The target is a stress-response A/B barrel domain-containing protein from leotiomyceta.

Target sequence: MAIYHIVLFKLKPGVTQTQISTLRTAGAALVGRIPGLRSFKLGPPLASTAFLAQGWELGVHTVFDNEETLLGYVGHEAHKEFQRLREPMTTEILAFDMEFDE

Starting nanobody binder, numbered sequentially along the chain: QVQLQESGGGLVQAGGSLRLSCAASGNLSGMLYMGWYRQAPGKERELVAGITSKGRTNYADSVKGRFTISRDNAKNTVYLQMNSLKPEDTAVYYCAVVIARFGPLNDYYAYWGQGTQVTVSS

Backbone model:
């Protein structure tokens, strides 16, 4: 029933650590604003194994109560705000969603 | 591209009812969700009601028991029946579809209508 919404990004050349920090902070602020969003984490691959990441440079891990809360979030203004920050930073996205019984 | 045509907004007295409709057209491959969102002046756009391609629904707490979302799959049309309207329901109501797309930017995307004004007078 719960959804683990995982998104990986490839970054444009020149993206700074300040831009990444701004994006992380914007994402974290969504928890409590978006109904059914339980957790939002954003970060780079683990340094010691980053060579396995095949060029994926940043990841988002989120947990939603169910599928309909995930899909409703996509249309929410706060998600649109996050996307405006993210879009100029990224060249590729991979979304991977997992359903879990709790 | 995706086009959304909203209709059914207007002015109504408190306690009254309205029915909004939204017809989706264009490239709807991968559509997973249709919903209604609203934005009052000075406020953030919020989810009102949505329905998944599997028929599961979700509602904002403020409208539960008063509003009902439904869809006509043959027409790619979603409806919002709004009963027992209150002045605080006054807003621009936007229809949206959520679509999964493949490509370098594999993600969920929302596409929006122009919005329809609902005004509830006391």
């Amino acid at each position: 029933m719960a959804i683990y919404h995982i998104v990986l990004f490839k970054l444009k050349p020149g993206v700074t650590q300040t831009q990444i920090s701004t994006l992380r902070t914007a994402g974290a602020a969504l928890v409590g604003r978006i109904p059914g969003l339980r957790s939002f984490k954003l970060g780079p691959p683990l340094a010691s194994t980053a060579f396995l990441a095949q060029g994926w440079e940043l990841g988002v891990h989120t947990v939603f109560d169910n599928e309909e809360t995930l899909l409703g979030y996509v249309g929410h203004e706060a998600h649109k705000e996050f996307q405006r920050l993210r879009e100029p930073m990224t060249t590729e996205i991979l979304a991977f969603d997992m359903e879990f019984d709790e | 591209q995706v086009q959304l045509q909203e209709s059914g907004g207007g002015l109504v007295q408190a306690g009254g009812s309205l029915r909004l409709s939204c017809a989706a057209s264009g490239n709807l491959s991968g559509m997973l969700y249709m919903g209604w969102y609203r934005q009052a002046p000075g406020k953030e756009r919020e989810l009102v009601a949505g329905i998944t391609s599997k028929g599961r629904t979700n509602y904002a707490d403020s409208v539960k028991g008063r509003f009902t979302i439904s869809r006509d799959n043959a027409k790619n049309t979603v409806y919002l029946q709004m009963n027992s309207l209150k002045p605080e329901d006054t807003a621009v109501y936007y229809c949206a579809v959520v679509i999964a797309r493949f490509g370098p930017l594999n993600d969920y995307y929302a596409y929006w209508g122009q919005g329809t004004q609902v005004t509830v007078s006391s």

Every structure and outcome here is computed, with each verdict resting on a prediction model's score for the interface and not on an experiment.

## Round 1: Position 58

Binder Asn58, in CDR2, rests against target Glu68 and hydrogen-bonds to its backbone. What does the replacement N58K do so close to an acidic residue?

The predicted effect is strongly negative, and the starting design remains the incumbent. The model cannot place the variant reliably. Lysine has the complementary charge, but it may be too long to reproduce that backbone bond.

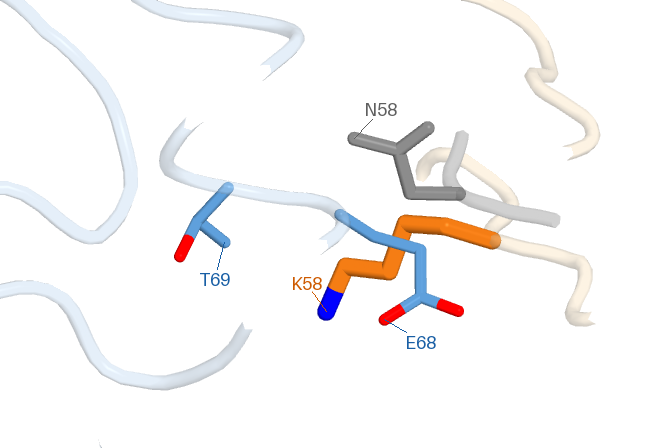
N58K beside target Glu68 and Thr69, with the old side chain gray, the new one orange and target residues blue. In every panel, a dashed line is a polar contact in that particular model; only those that persist from model to model count as bonds in the text.

## Round 2: Position 108

In the binder's CDR3, Tyr108 touches target His5, Leu71, Val74 and Asp97, and hydrogen-bonds to the last of these. How does a smaller hydrophobic side chain fare, with Y108I?

It ranks far worse, and no dependable complex emerges. Isoleucine is short and branches near the backbone, so it may lack the reach or shape this site needs.

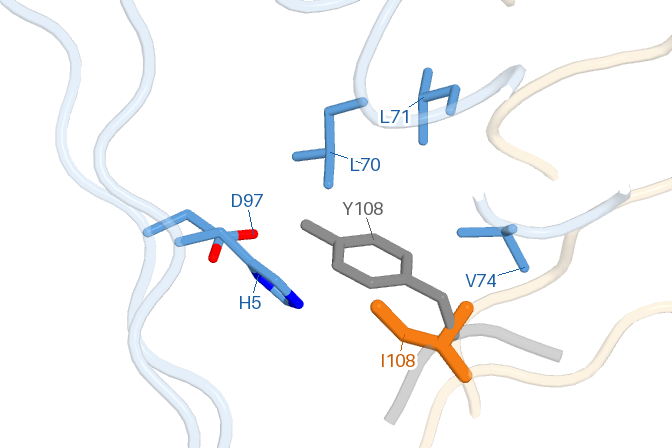
Y108I laid onto the earlier pose, with target His5, Leu70, Leu71, Val74 and Asp97.

## Round 3: Positions 33, 99, 106 and 107

Binder Tyr33, in CDR1, lies against target Glu68, Leu71 and Gly72. In CDR3, Ile99 has no regular partner, Asn106 grazes target Ile93 and Ala95, and Asp107 leans on Ile93. What comes of combining Y33F, I99G, N106S and D107E?

The ranking is about the same, so the incumbent stays. Phe33 keeps target Leu71 and Gly72 but loses Glu68, Gly99 remains unengaged, and Ser106 only skims the target. Glu107 forms a salt bridge with target Arg86 while approaching the like-charged Glu87, and binder Pro104 and Ala110 lose their contacts. Gains and losses may cancel.

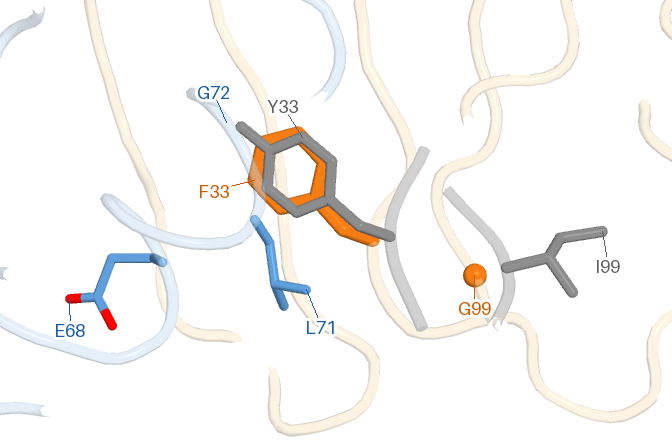
Y33F and I99G, with target Glu68, Leu71 and Gly72.

## Round 4: Positions 58 and 105

Binder Asn58 bonds to the backbone of target Glu68, while Leu105 in CDR3 sits on the target strand at Glu92 and Ile93. What if both become rings, through N58H and L105F?

The pair ranks better and becomes the incumbent. His58 preserves the backbone bond and also reaches target Thr69. Phe105 touches only Glu92, and binder Val98 picks up target Leu71, although Tyr33 loses target Glu68 and Pro104 its backbone bond to Ile93. Broader contact with the target helix may explain the gain, but neither replacement can be credited alone.

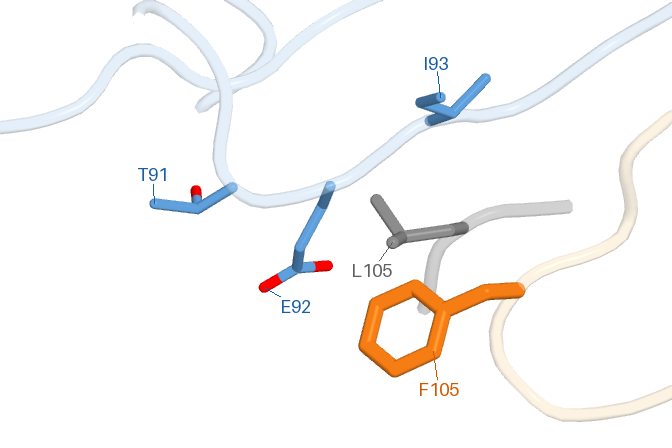
L105F, with target Thr91, Glu92 and Ile93.

## Round 5: Positions 32 and 52

Leu32 in the binder's CDR1 meets target Leu71, and Thr52 in CDR2 meets target Glu68. Where do L32I and T52N take the design?

Together they are predicted to weaken binding greatly, leaving no trustworthy arrangement to inspect. Each keeps the general chemistry but moves a branch point, which suggests that shape matters at one or both positions.

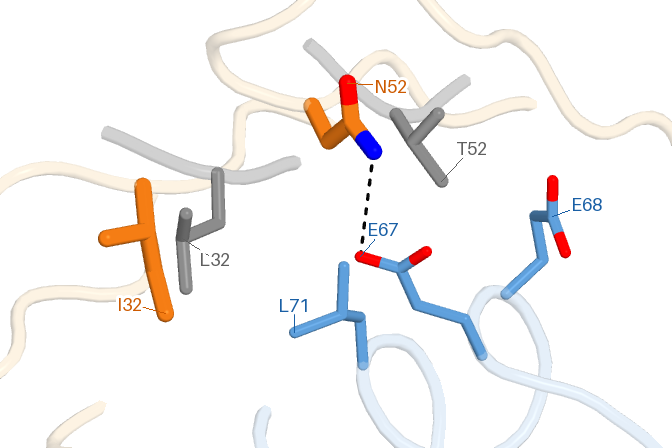
T52N and L32I, with target Glu67, Glu68 and Leu71.

## Round 6: Positions 33, 57, 105 and 107

Binder Tyr33 covers target Leu71 and Gly72, and Thr57 in CDR2 brushes target Glu68. Binder Phe105 and Asp107 contact target Glu92 and Ile93, respectively. How do Y33H, T57A, F105Y and D107T compare with the incumbent?

This variant is far inferior by the score, and its position on the target is uncertain. A smaller, more polar ring at 33 might cover Leu71 poorly, but any of the four could be responsible.

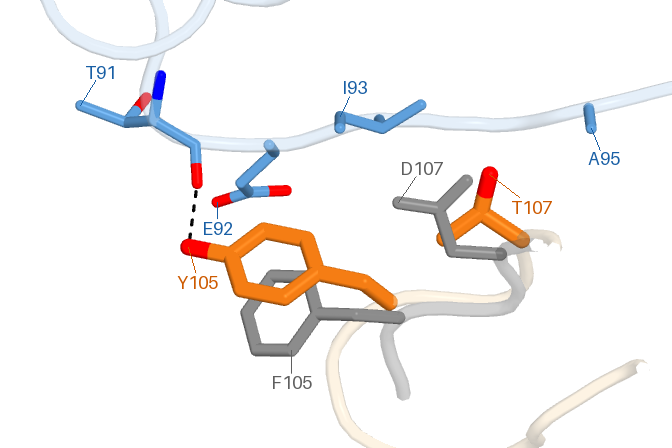
F105Y and D107T, with target Thr91, Glu92, Ile93 and Ala95.

## Round 7: Position 56

Arg56, in the binder's CDR2, lies alongside target Glu68. What happens when R56T removes its length and charge?

The predicted effect is roughly neutral, and the incumbent keeps arginine. Thr56 makes only glancing contact with Glu68, so the arginine's contact apparently contributes little in this design.

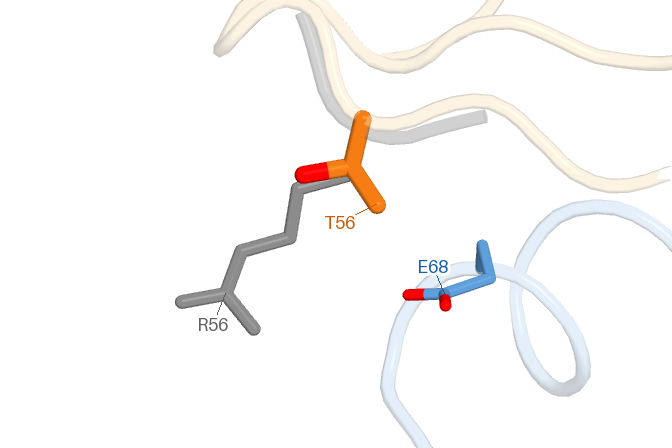
R56T, with target Glu68.

## Round 8: Position 98

Near the start of CDR3, binder Val98 nestles against target Leu71 and Val74. What follows from V98P, which puts in another small nonpolar residue?

The design ranks far worse, with no reliable docking. Proline restricts the backbone and removes its amide hydrogen, so it probably distorts the base of the loop.

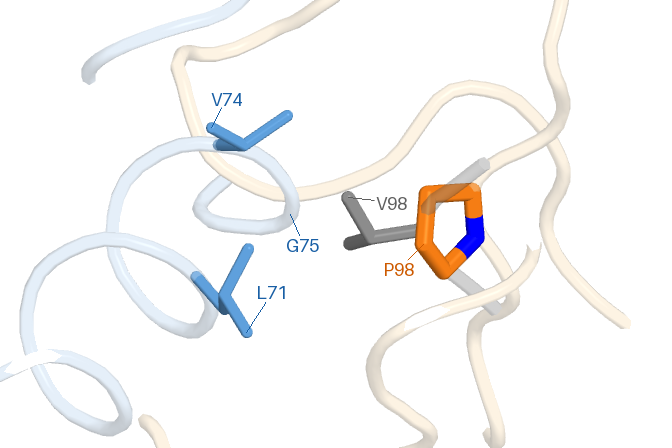
V98P laid onto the earlier pose, with target Leu71, Val74 and Gly75.

## Round 9: Positions 58, 106, 108 and 109

Binder His58 holds target Glu68 and Thr69, and binder Tyr108 spans target His5, Leu71 and Val74 while bonding to Asp97. Nearby in CDR3, Asn106 grazes target Ile93 and Ala95, and Tyr109 grazes Val74. What should we expect from H58Q, N106L, Y108N and Y109F?

The predicted effect is sharply negative, and the model settles on no clear complex. A short, polar Asn108 facing a hydrophobic patch is a plausible cause, though this round cannot separate it from the others.

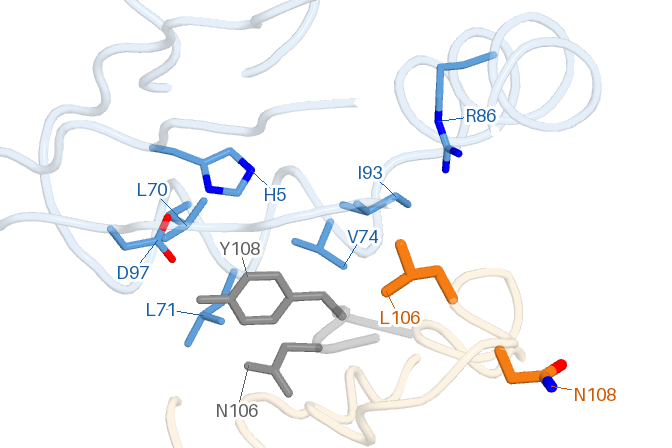
Y108N and N106L laid onto the earlier pose, with target His5, Leu70, Leu71, Val74, Arg86, Ile93 and Asp97.

## Round 10: Positions 54 and 109

Lys54 in the binder's CDR2 forms a salt bridge with target Glu67, while binder Tyr109 just reaches target Val74. Do K54Y and Y109F move the ranking?

They do: the variant ranks far worse. Tyr54 finds no lasting partner, Phe109 remains peripheral, and binder Tyr108 slips off target Leu71. Losing the charge pair is the likelier explanation, although Y109F may contribute.

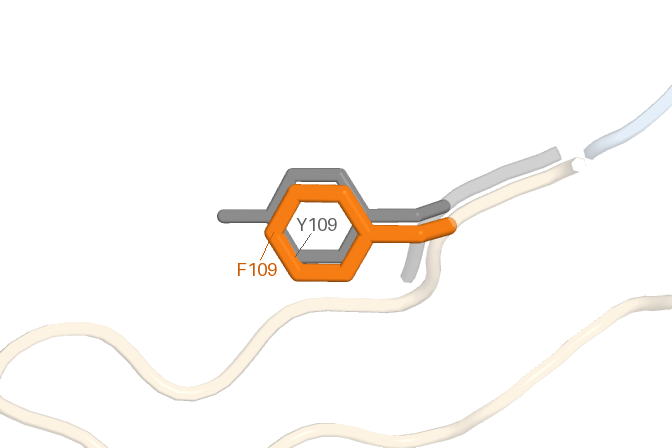
Y109F, with no target residue near enough to be drawn.

## Round 11: Positions 33 and 105

The ring of binder Tyr33 rests on target Leu71 and Gly72, and that of binder Phe105 on target Glu92. How does the design respond to Y33P and F105Y?

They are predicted to weaken binding severely, and the new contacts cannot be read reliably. Proline removes a ring and may bend CDR1. However, F105Y also features in the loss in round 6, so it cannot be cleared.

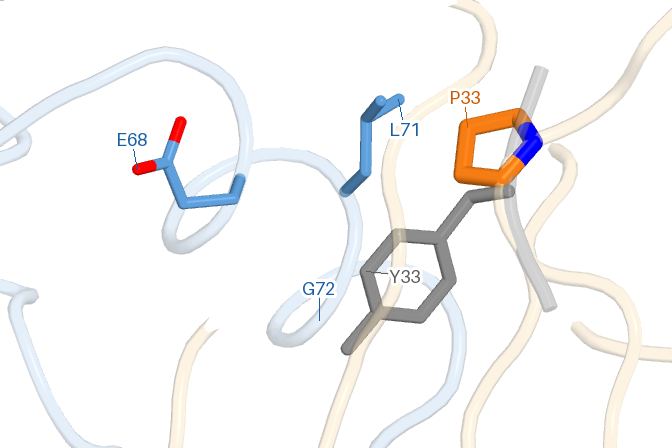
Y33P laid onto the earlier pose, with target Glu68, Leu71 and Gly72.

## Round 12: Position 108

Binder Tyr108 still touches target His5, Leu71 and Val74 and hydrogen-bonds to Asp97. What does Y108M do, exchanging the ring for a flexible chain?

It is predicted to strengthen binding, and Met108 joins the incumbent. Methionine keeps target Val74 and reaches Leu70, giving up tyrosine's other contacts, while binder Val98 loses target Leu71. The Asp97 bond is therefore dispensable here. Since isoleucine fares so poorly in the starting design, hydrophobicity alone seems insufficient, and a longer, unbranched chain probably fits better.

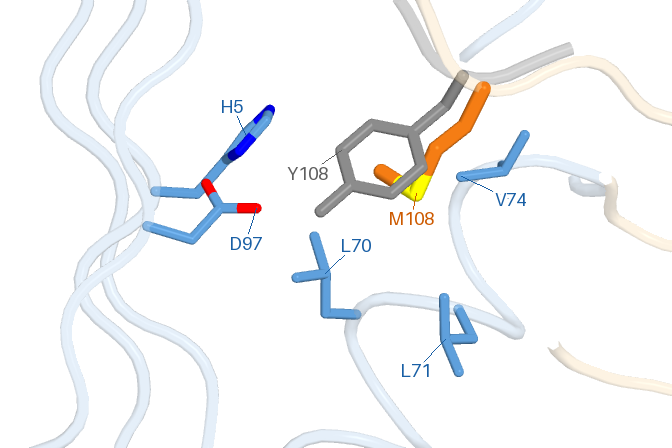
Y108M, with target His5, Leu70, Leu71, Val74 and Asp97.

## Round 13: Position 56

In the present incumbent, binder Arg56 lies against target Glu67 and Glu68 and forms salt bridges with both. Where does R56P land?

It is far inferior by the score, without a credible bound structure. The lost bridges may matter, but threonine is tolerated here in an earlier design, which points toward proline's constraint on the CDR2 backbone.

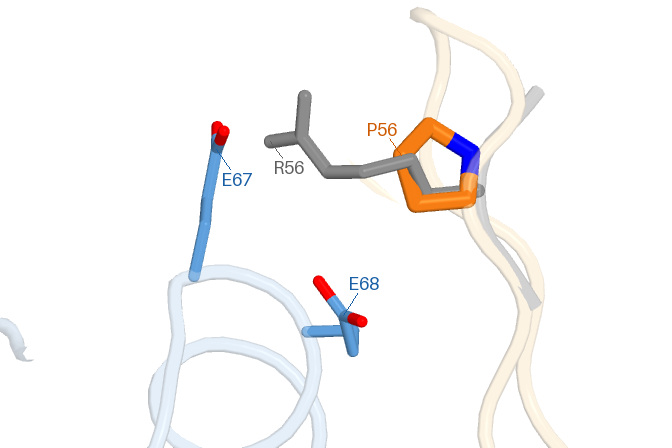
R56P laid onto the earlier pose, with target Glu67 and Glu68.

## Round 14: Positions 30, 99, 104 and 109

Gly30 in the binder's CDR1 has no consistent target contact, and neither do Ile99 and Pro104 in CDR3. Binder Tyr109 only skims target Val74. What is the result of G30S, I99V, P104R and Y109K?

The predicted effect is positive, and all four carry forward. Ser30 and Val99 remain unengaged, and Lys109 stays marginal. Arg104 hydrogen-bonds to the backbone of target Thr91 and pairs its own backbone with that of Ile93. In the binder framework, Tyr37 gains target His76 and Arg45 gains target Glu77, though binder Arg101 nears the like-charged target Arg86. Better pairing with the strand is a reasonable inference, but P104R is not tested alone.

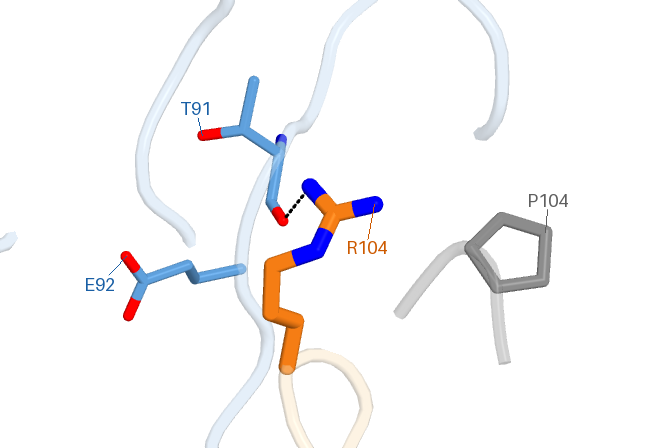
P104R, with the old binder laid onto the new pose beside target Thr91 and Glu92.

## Round 15: Positions 33 and 107

Binder Tyr33 sits over target Leu71 and Gly72, and binder Asp107 against target Ile93. How do Y33F and D107E, both part of round 3, behave in this incumbent?

This time the design ranks far worse. Phe33 keeps both contacts, but Glu107 has no stable partner. The newly gained framework contacts vanish, as does binder Arg101's approach to target Arg86. Perhaps glutamate gives up Ile93 without the compensating salt bridge of round 3, though the missing hydroxyl at 33 may also count.

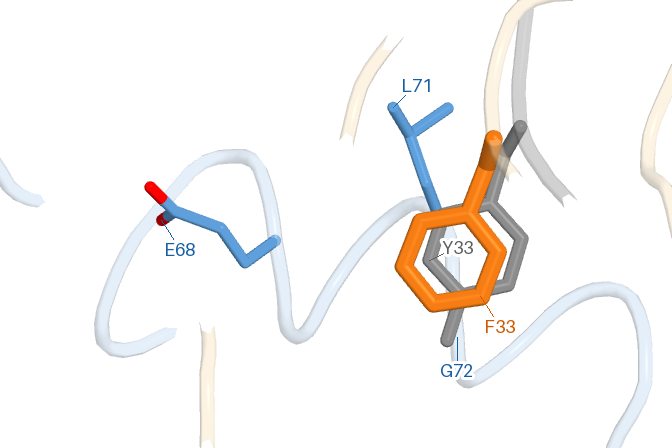
Y33F, with target Glu68, Leu71 and Gly72.

## Round 16: Position 110

Ala110, late in the binder's CDR3, touches target Val74. What difference does removing a methyl group make, in A110G?

The predicted effect is heavily negative, and the binder has no well-defined placement. Glycine probably both removes a hydrophobic contact and loosens the loop.

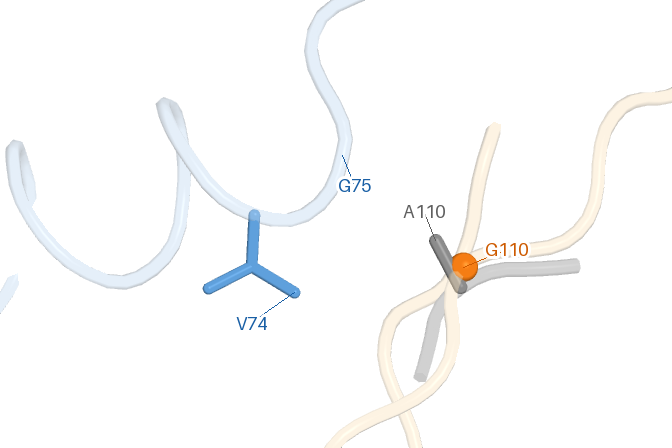
A110G, with target Val74 and Gly75.

## What the predictions favor

The best design is the incumbent from round 14. It carries G30S, N58H, I99V, P104R, L105F, Y108M and Y109K, ranks far better than the start, and has a confidently predicted interface.

Final sequence: QVQLQESGGGLVQAGGSLRLSCAASGNLSSMLYMGWYRQAPGKERELVAGITSKGRTHYADSVKGRFTISRDNAKNTVYLQMNSLKPEDTAVYYCAVVVARFGRFNDMKAYWGQGTQVTVSS

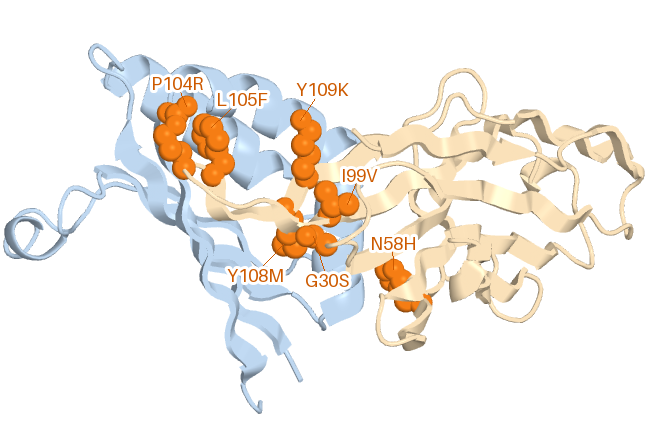
The whole final complex, with the target pale blue, the binder pale orange and side chains that differ from the start as orange spheres.

The predictions favor closely fitted nonpolar cover for the target's helical Leu70, Leu71 and Val74. Binder Leu32, Tyr33, Val98, Met108 and Ala110 supply it. Single replacements give the clearest evidence, supporting flexible methionine at 108, valine over proline at 98 and alanine over glycine at 110.

Around that patch, they favor hydrogen bonds to the target's backbone. Binder His58 bonds to target Glu68, framework Tyr37 and Trp112 to target Gly72 and Gly75, and binder Arg104 and Asn106 to the target strand at Thr91, Ile93 and Ala95. Binder Phe105 and Asp107 lie along the same strand.

Charge is a less dependable guide. Framework Glu44 and Arg45 pair with target Arg33 and Glu77, and binder Lys54 may be worth keeping, although its salt bridge is absent from the final model. Yet threonine can stand in for binder Arg56 in an earlier design, and lysine at 58 is strongly disfavored.

The predictions also disfavor proline at binder positions 56 and 98, and possibly 33, as well as short side chains at 108. Even conservative pairs, such as L32I with T52N or Y33F with D107E, can be costly, and the latter shows that the cost can depend on the rest of the binder.